Biochemist: A histidine sits on a helix of our target, a bacterial CRM domain-containing protein, beside a sheet bearing valines and basic side chains. We start from a 75-residue minibinder.

Target: MTSASKKPLPPKLTSKQASYLRGLAHSLDPVVRLGKGGITDGALAEVARALEAHELIKVRLEREADIETSELTEAAQSIGAAVAGHVGRVFILYRRHPKKPKIELPRAAKASAP

Starting binder: GKSEEELMLEHMAEYASSDEEEELFEKLYEQYKKEGKVEVPEKNKEVFVSMFLKLANFFNYSKEKAEKILKNLLQ

Here is the predicted structure of the unmutated complex.
Amino acid sequence: MTSASKKPLPPKLTSKQASYLRGLAHSLDPVVRLGKGGITDGALAEVARALEAHELIKVRLEREADIETSELTEAAQSIGAAVAGHVGRVFILYRRHPKKPKIELPRAAKASAP
Amino acid sequence: GKSEEELMLEHMAEYASSDEEEELFEKLYEQYKKEGKVEVPEKNKEVFVSMFLKLANFFNYSKEKAEKILKNLLQ
Repeated sequence: MTSASKKPLPPKLTSKQASYLRGLAHSLDPVVRLGKGGITDGALAEVARALEAHELIKVRLEREADIETSELTEAAQSIGAAVAGHVGRVFILYRRHPKKPKIELPRAAKASAP
Repeated sequence: GKSEEELMLEHMAEYASSDEEEELFEKLYEQYKKEGKVEVPEKNKEVFVSMFLKLANFFNYSKEKAEKILKNLLQ
């Protein structure tokens, strides 16, 4: 029996939605940096605060961070966030604000031709 | 705003996987800001093109747009 969710399960992003978010993120500065301490409770709290404020953020792993992609993805999921993608040291994280969303994701339905 | 060429060079430095790549791309970005063009050393062209194409794909640039920007940067 799965427990009632005391922490949100992140919605799965379709490839179209993840792509849209990466496009929006391409003008953002990194908001949260993760260093030698890795993914601490304090680091996750900072990420969650940034997501609460912005819904879409960049997280940069400093060279001292010994963090695998799967670890960051799992940590993001633990706070209800989704990873829209990553290149090198930069990850794009998204979490819809439950009451005051600012970002409207494209639907999975048919899209107009280019 | 910034041109697509300038923005991509800035991203290449930001998204670099290593300190060595970051330093290379930062130098090219600063050159572009100062001179309006970059001169990519021949020894670094493969890594430059590879990173550029990776980011173009990541940001969903069309193939036509990516090729135009890359041509402008390498001329």

Structural biologist: That is the target's His26. All structures and binding effects here are predicted rather than measured. Each mutant is compared with the template, the best binder so far.

Biochemist: Should I prioritize M51L/F58K?

Structural biologist: No, predicted binding falls sharply. In binder helix 3, Met51 grazes target Val87, while Phe58 lies against the target's Arg22, Gly85, His86, Val87 and Ile92. The mutant has no reliable pose. Lysine plausibly suits that largely nonpolar patch poorly.

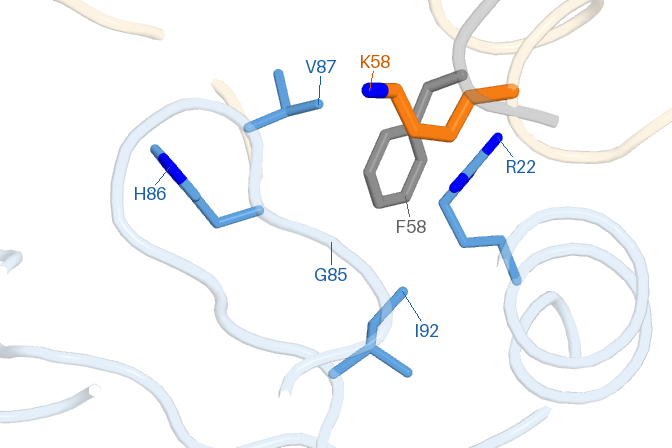
F58K near target Arg22, Val87 and Ile92, with the old side chain gray, the new one orange and target residues blue. Dashes in these pictures mark polar contacts in a single prediction; the text counts only contacts that most of the models share.

Biochemist: Does L55F/F58W keep, gain or lose binding?

Structural biologist: It likely loses a great deal. Binder Leu55 and Phe58 both rest on target Val87. Enlarging both may crowd it, but the model cannot place this mutant with confidence.

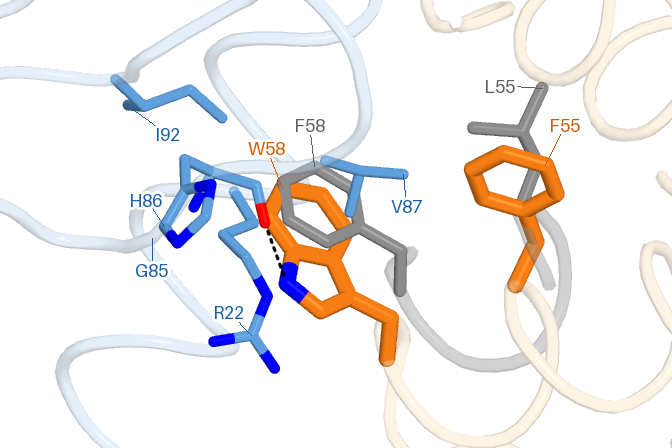
L55F/F58W near target Arg22, Val87 and Ile92.

Biochemist: Imagine E14F/F58W instead. How does affinity compare?

Structural biologist: Far lower, by prediction. Binder Trp58 covers the same patch but loses the backbone hydrogen bond to target Arg22. In helix 1, Phe14 trades a salt bridge with target Lys58 for packing on target Val31, Arg60 and Val90. Binder Leu7 also leaves target His26.

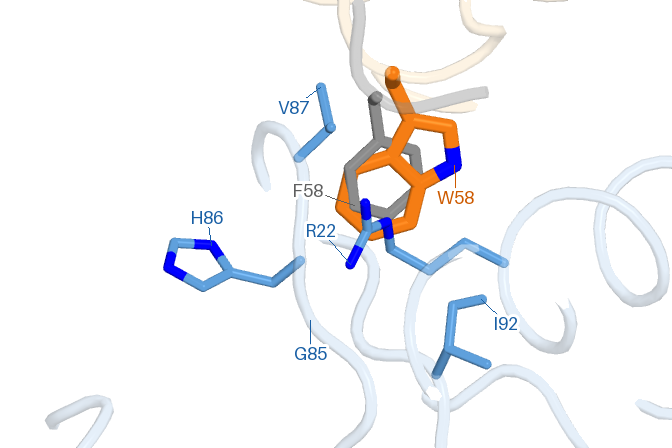
F58W near target Arg22, Val87 and Ile92.

Biochemist: Is H11L/A16W worth making?

Structural biologist: No, expect much weaker binding. Binder His11 packs against target His26 and hydrogen-bonds to its backbone, which leucine's side chain cannot do. In the binder's loop, Ala16 skims target Gly88 and Arg89, and tryptophan finds no lasting contact.

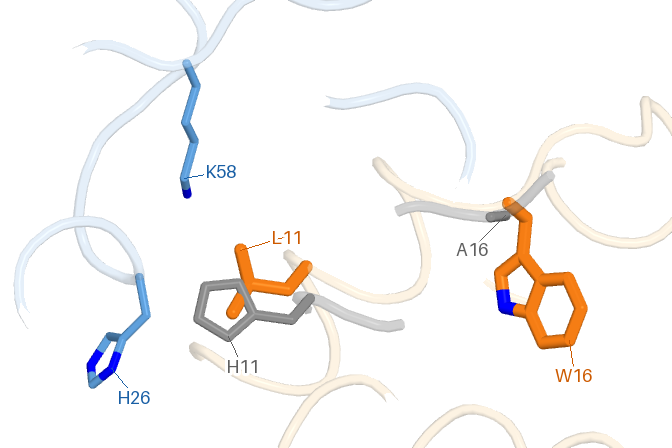
H11L/A16W with target His26 and Lys58.

Biochemist: Does binding survive E22M/N60Q?

Structural biologist: It likely weakens. Neutral methionine gives up the salt bridges from Glu22, in binder helix 2, to target Arg60 and Arg89. Binder Asn60 hydrogen-bonds to target Ser19, whereas the longer glutamine merely leans on it.

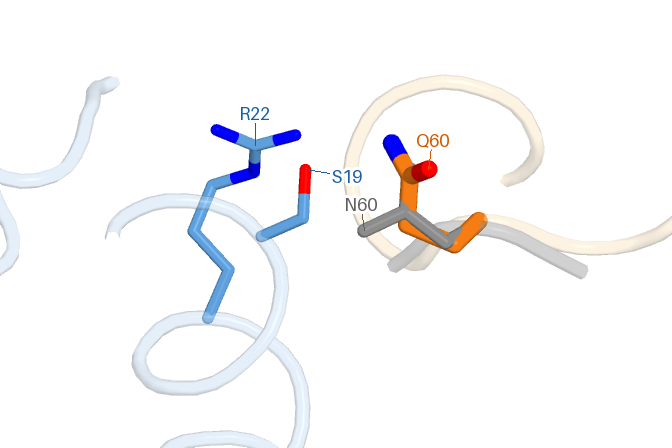
N60Q near target Ser19 and Arg22.

Biochemist: Suppose only Y15F/F58Y differs from the template?

Structural biologist: Computed affinity is far lower, with no dependable pose. Binder Tyr15, which lies on target Val87 and Val90, loses a hydroxyl, and Phe58 gains one. Burying that polar group could be costly, though either mutation may be responsible.

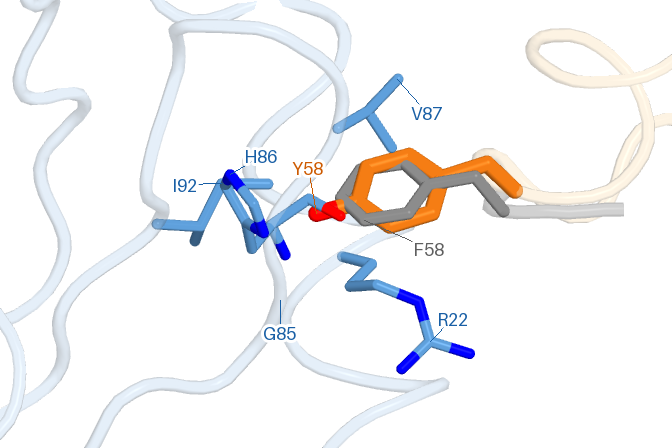
F58Y near target Arg22, Val87 and Ile92.

Biochemist: Does L7I/M51F/F59Y deserve priority?

Structural biologist: Yes, predicted binding rises, so this becomes the template. Binder Ile7 and Tyr59 pack against target His26 like their predecessors, and the larger Phe51 reaches target Val87 properly. Binder Tyr15 adds packing on target Lys58 and a backbone hydrogen bond with target Arg89. Closer packing may help, but no single mutation can be credited.

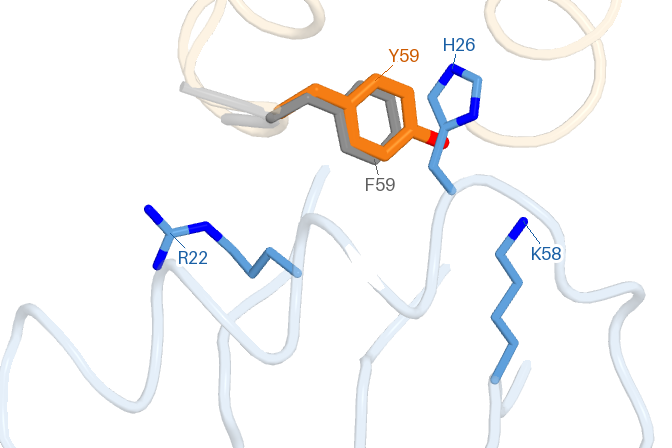
F59Y near target Arg22, His26 and Lys58.

Biochemist: Is E14L/Y15H/D19E a gain or a loss?

Structural biologist: A large predicted loss, without a trustworthy pose. Leucine removes the charge that pairs binder Glu14 with target Lys58, and histidine offers the target's valines a smaller, more polar ring. Binder Asp19, paired with target Arg63 and Arg89, becomes a longer acid. Their effects cannot be separated.

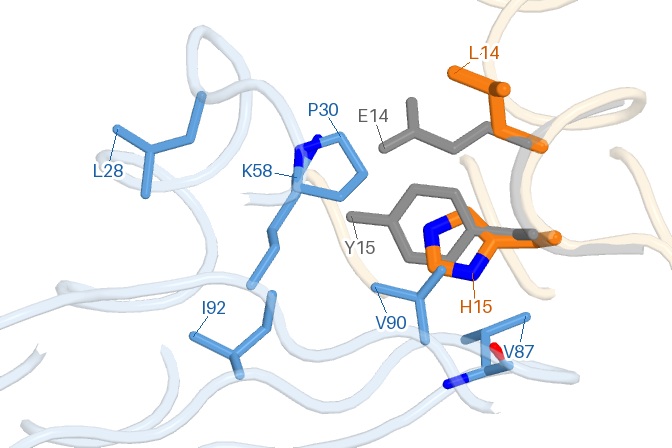
Y15H/E14L, laid onto the template's pose, near target Pro30, Lys58 and Val90.

Biochemist: Picture H11N/Y15S. Where does affinity land?

Structural biologist: Higher in the model, and both mutations carry forward. Binder Asn11 hydrogen-bonds to the target's His26 backbone and Lys58, where histidine only packed on His26 in the template. Ser15 keeps the backbone bond to target Arg89 but sheds the ring's packing, and binder Phe51 leaves target Val87. Binder Glu4 gains a hydrogen bond to target His26, and Ile7 reaches target Ser27. The polar gains seem to outweigh the lost packing.

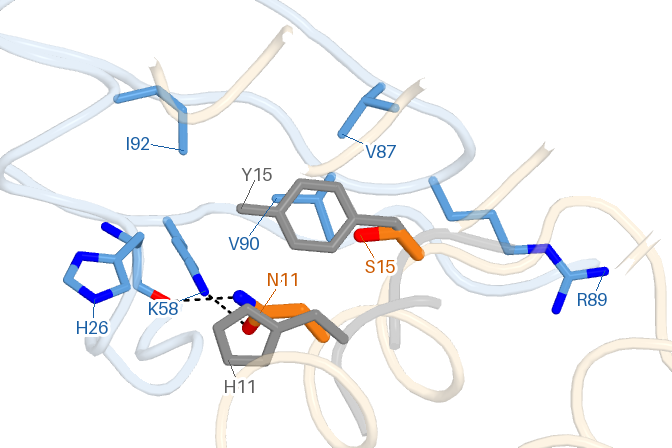
H11N/Y15S near target His26, Lys58 and Arg89.

Biochemist: Should E22S/F58E go on my list?

Structural biologist: No, modelled binding drops steeply. Binder Ser22 cannot form salt bridges with target Arg60 and Arg89. Binder Glu58 keeps the backbone bond to target Arg22 but packs only against Val87, leaving most of that patch uncovered.

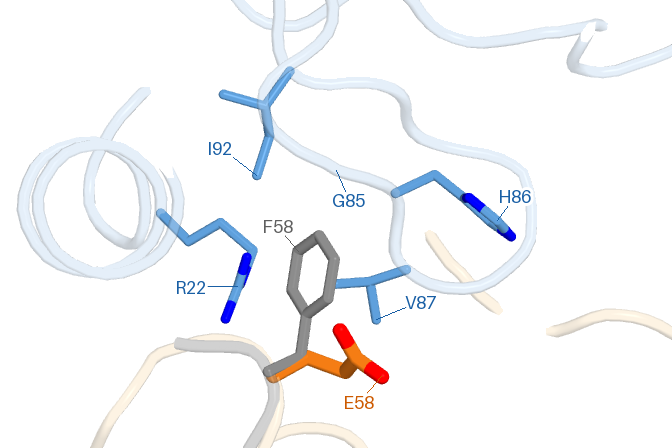
F58E near target Arg22, Val87 and Ile92.

Biochemist: Does N11Q/S15Y hold on to binding?

Structural biologist: It likely loses much of it. Binder Gln11 still bonds to target Lys58 but misses the His26 backbone. Tyr15 restores packing on the target's valines, yet binder Glu4 and Ile7 let go of target His26 and Ser27, respectively. Perhaps the larger side chains displace helix 1.

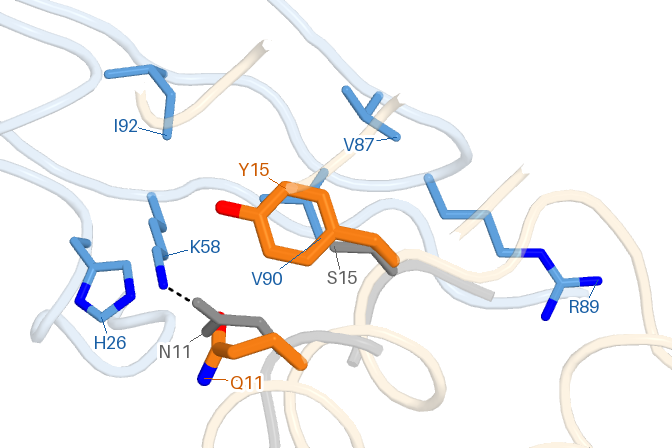
N11Q/S15Y near target His26, Lys58 and Val87.

Biochemist: How would E22R/K54Y/F58M compare?

Structural biologist: Far lower predicted affinity, and the pose is uncertain. Binder Arg22 puts positive charge where an acid paired with target arginines, so repulsion is plausible. Beside target Val87, binder Lys54 becomes a bulky ring while Phe58 becomes a flexible chain.

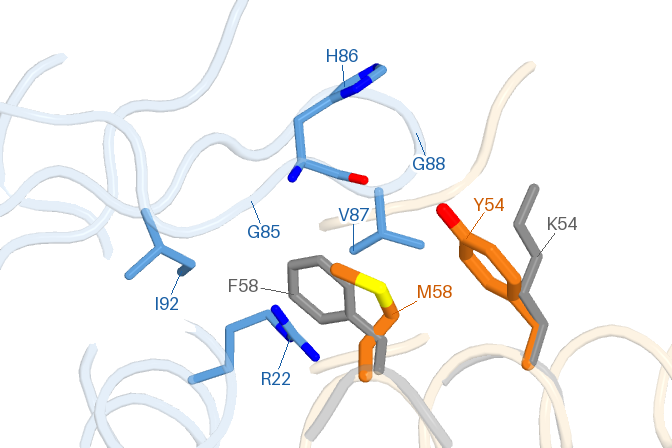
K54Y/F58M, laid onto the template's pose, near target Arg22, Val87 and Ile92.

Biochemist: Would you prioritize E14D/D19E?

Structural biologist: Yes, computed binding improves, making this the template. The shorter binder Asp14 keeps its contact with target Pro30 and backbone bond to Arg60, but loses the Lys58 salt bridge. Binder Glu19 packs on target Arg63 without aspartate's salt bridges. Binder Ser15 switches from target Arg89 to Val87, packing there and bonding to its backbone. That may compensate, but the contacts do not fully explain the gain.

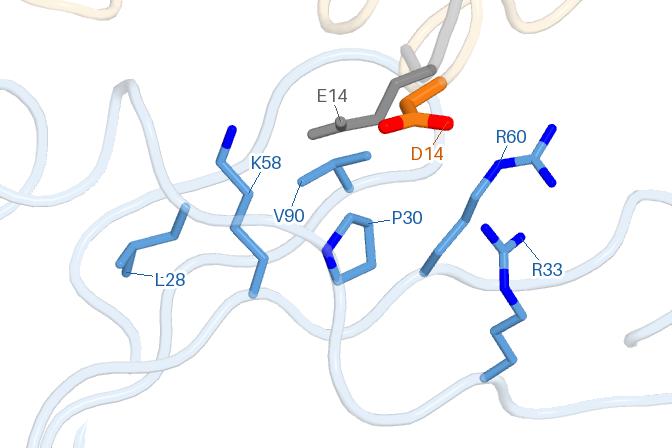
E14D near target Pro30, Lys58 and Arg60.

Biochemist: What happens to binding with E4A/Y59G?

Structural biologist: A heavy loss is expected. Binder Ala4 cannot hydrogen-bond to target His26. In this template, binder Tyr59 lies against target His26 and Lys58 and hydrogen-bonds to the lysine, while glycine hardly reaches the surface. Both mutations strip contacts from the histidine.

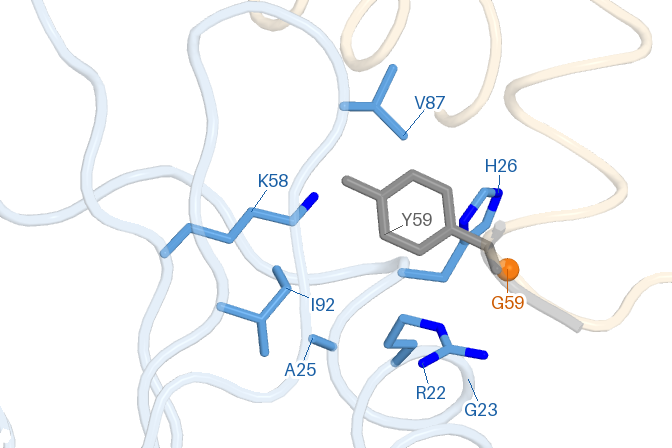
Y59G near target His26 and Lys58.

Biochemist: Imagine D14E/S15Y. Higher or lower affinity?

Structural biologist: Much lower, in the prediction. Binder Glu14 forms salt bridges with target Arg33 and Arg60, and Tyr15 covers target Lys58, Val87 and Val90. However, serine's bond to the target's Val87 backbone disappears, as does binder Tyr59's packing on target Lys58. The added contacts apparently do not compensate.

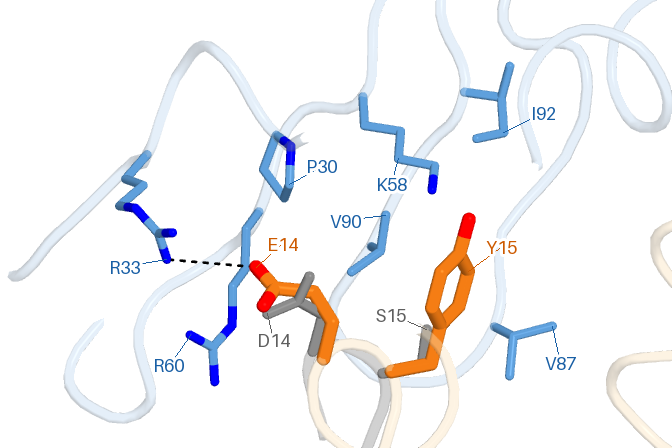
D14E/S15Y near target Arg33, Arg60 and Val87.

Biochemist: Is I7K/D14E a priority?

Structural biologist: No, predicted binding falls. Binder Lys7 still packs on target His26 and Ser27, and Glu14 regains the bridge to target Lys58. But the binder loses Lys2's salt bridge to target Asp29, Glu4's bond to target His26 and Ser15's bond to target Val87, suggesting that helix 1 sits differently.

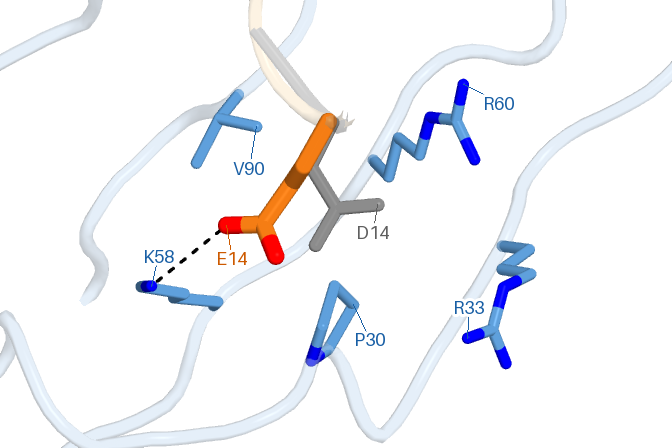
D14E near target Pro30, Lys58 and Arg60.

Biochemist: Which design is best overall?

Structural biologist: The template carrying L7I/H11N/E14D/Y15S/D19E/M51F/F59Y. It has a confidently modelled interface and is predicted to bind far better than the start.

Final binder: GKSEEEIMLENMADSASSEEEEELFEKLYEQYKKEGKVEVPEKNKEVFVSFFLKLANFYNYSKEKAEKILKNLLQ

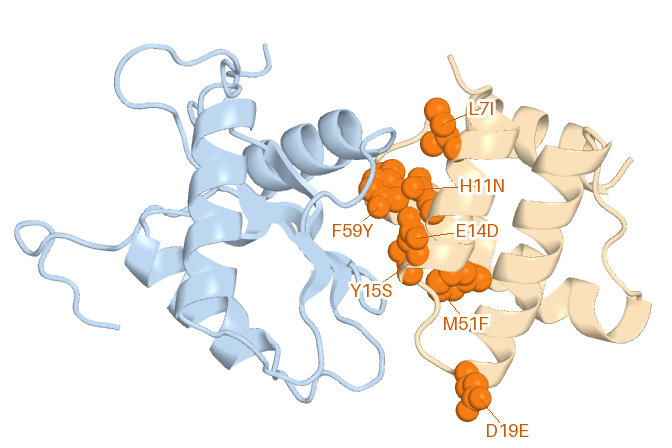
The final complex, with the target pale blue, the binder pale orange and side chains that differ from the start as orange spheres.

Biochemist: So what does this target want from a binder?

Structural biologist: The predictions favor binder Phe58 on the patch around target Val87 and Ile92, with Leu55 alongside. They favor surrounding target His26 with the binder's nonpolar Ile7, aromatic Tyr59 and hydrogen-bonding Glu4 and Asn11. Short, polar Asp14 and Ser15 suit the target's sheet, and an acid at binder position 22 suits its arginines.

Every mutant that replaces binder Phe58, removes the charge of Glu22 or restores Tyr15 fares worse, so avoid those changes, remembering that each comes paired with other mutations. Extra bulk or another salt bridge is not enough to raise predicted affinity when the surrounding hydrogen bonds are lost.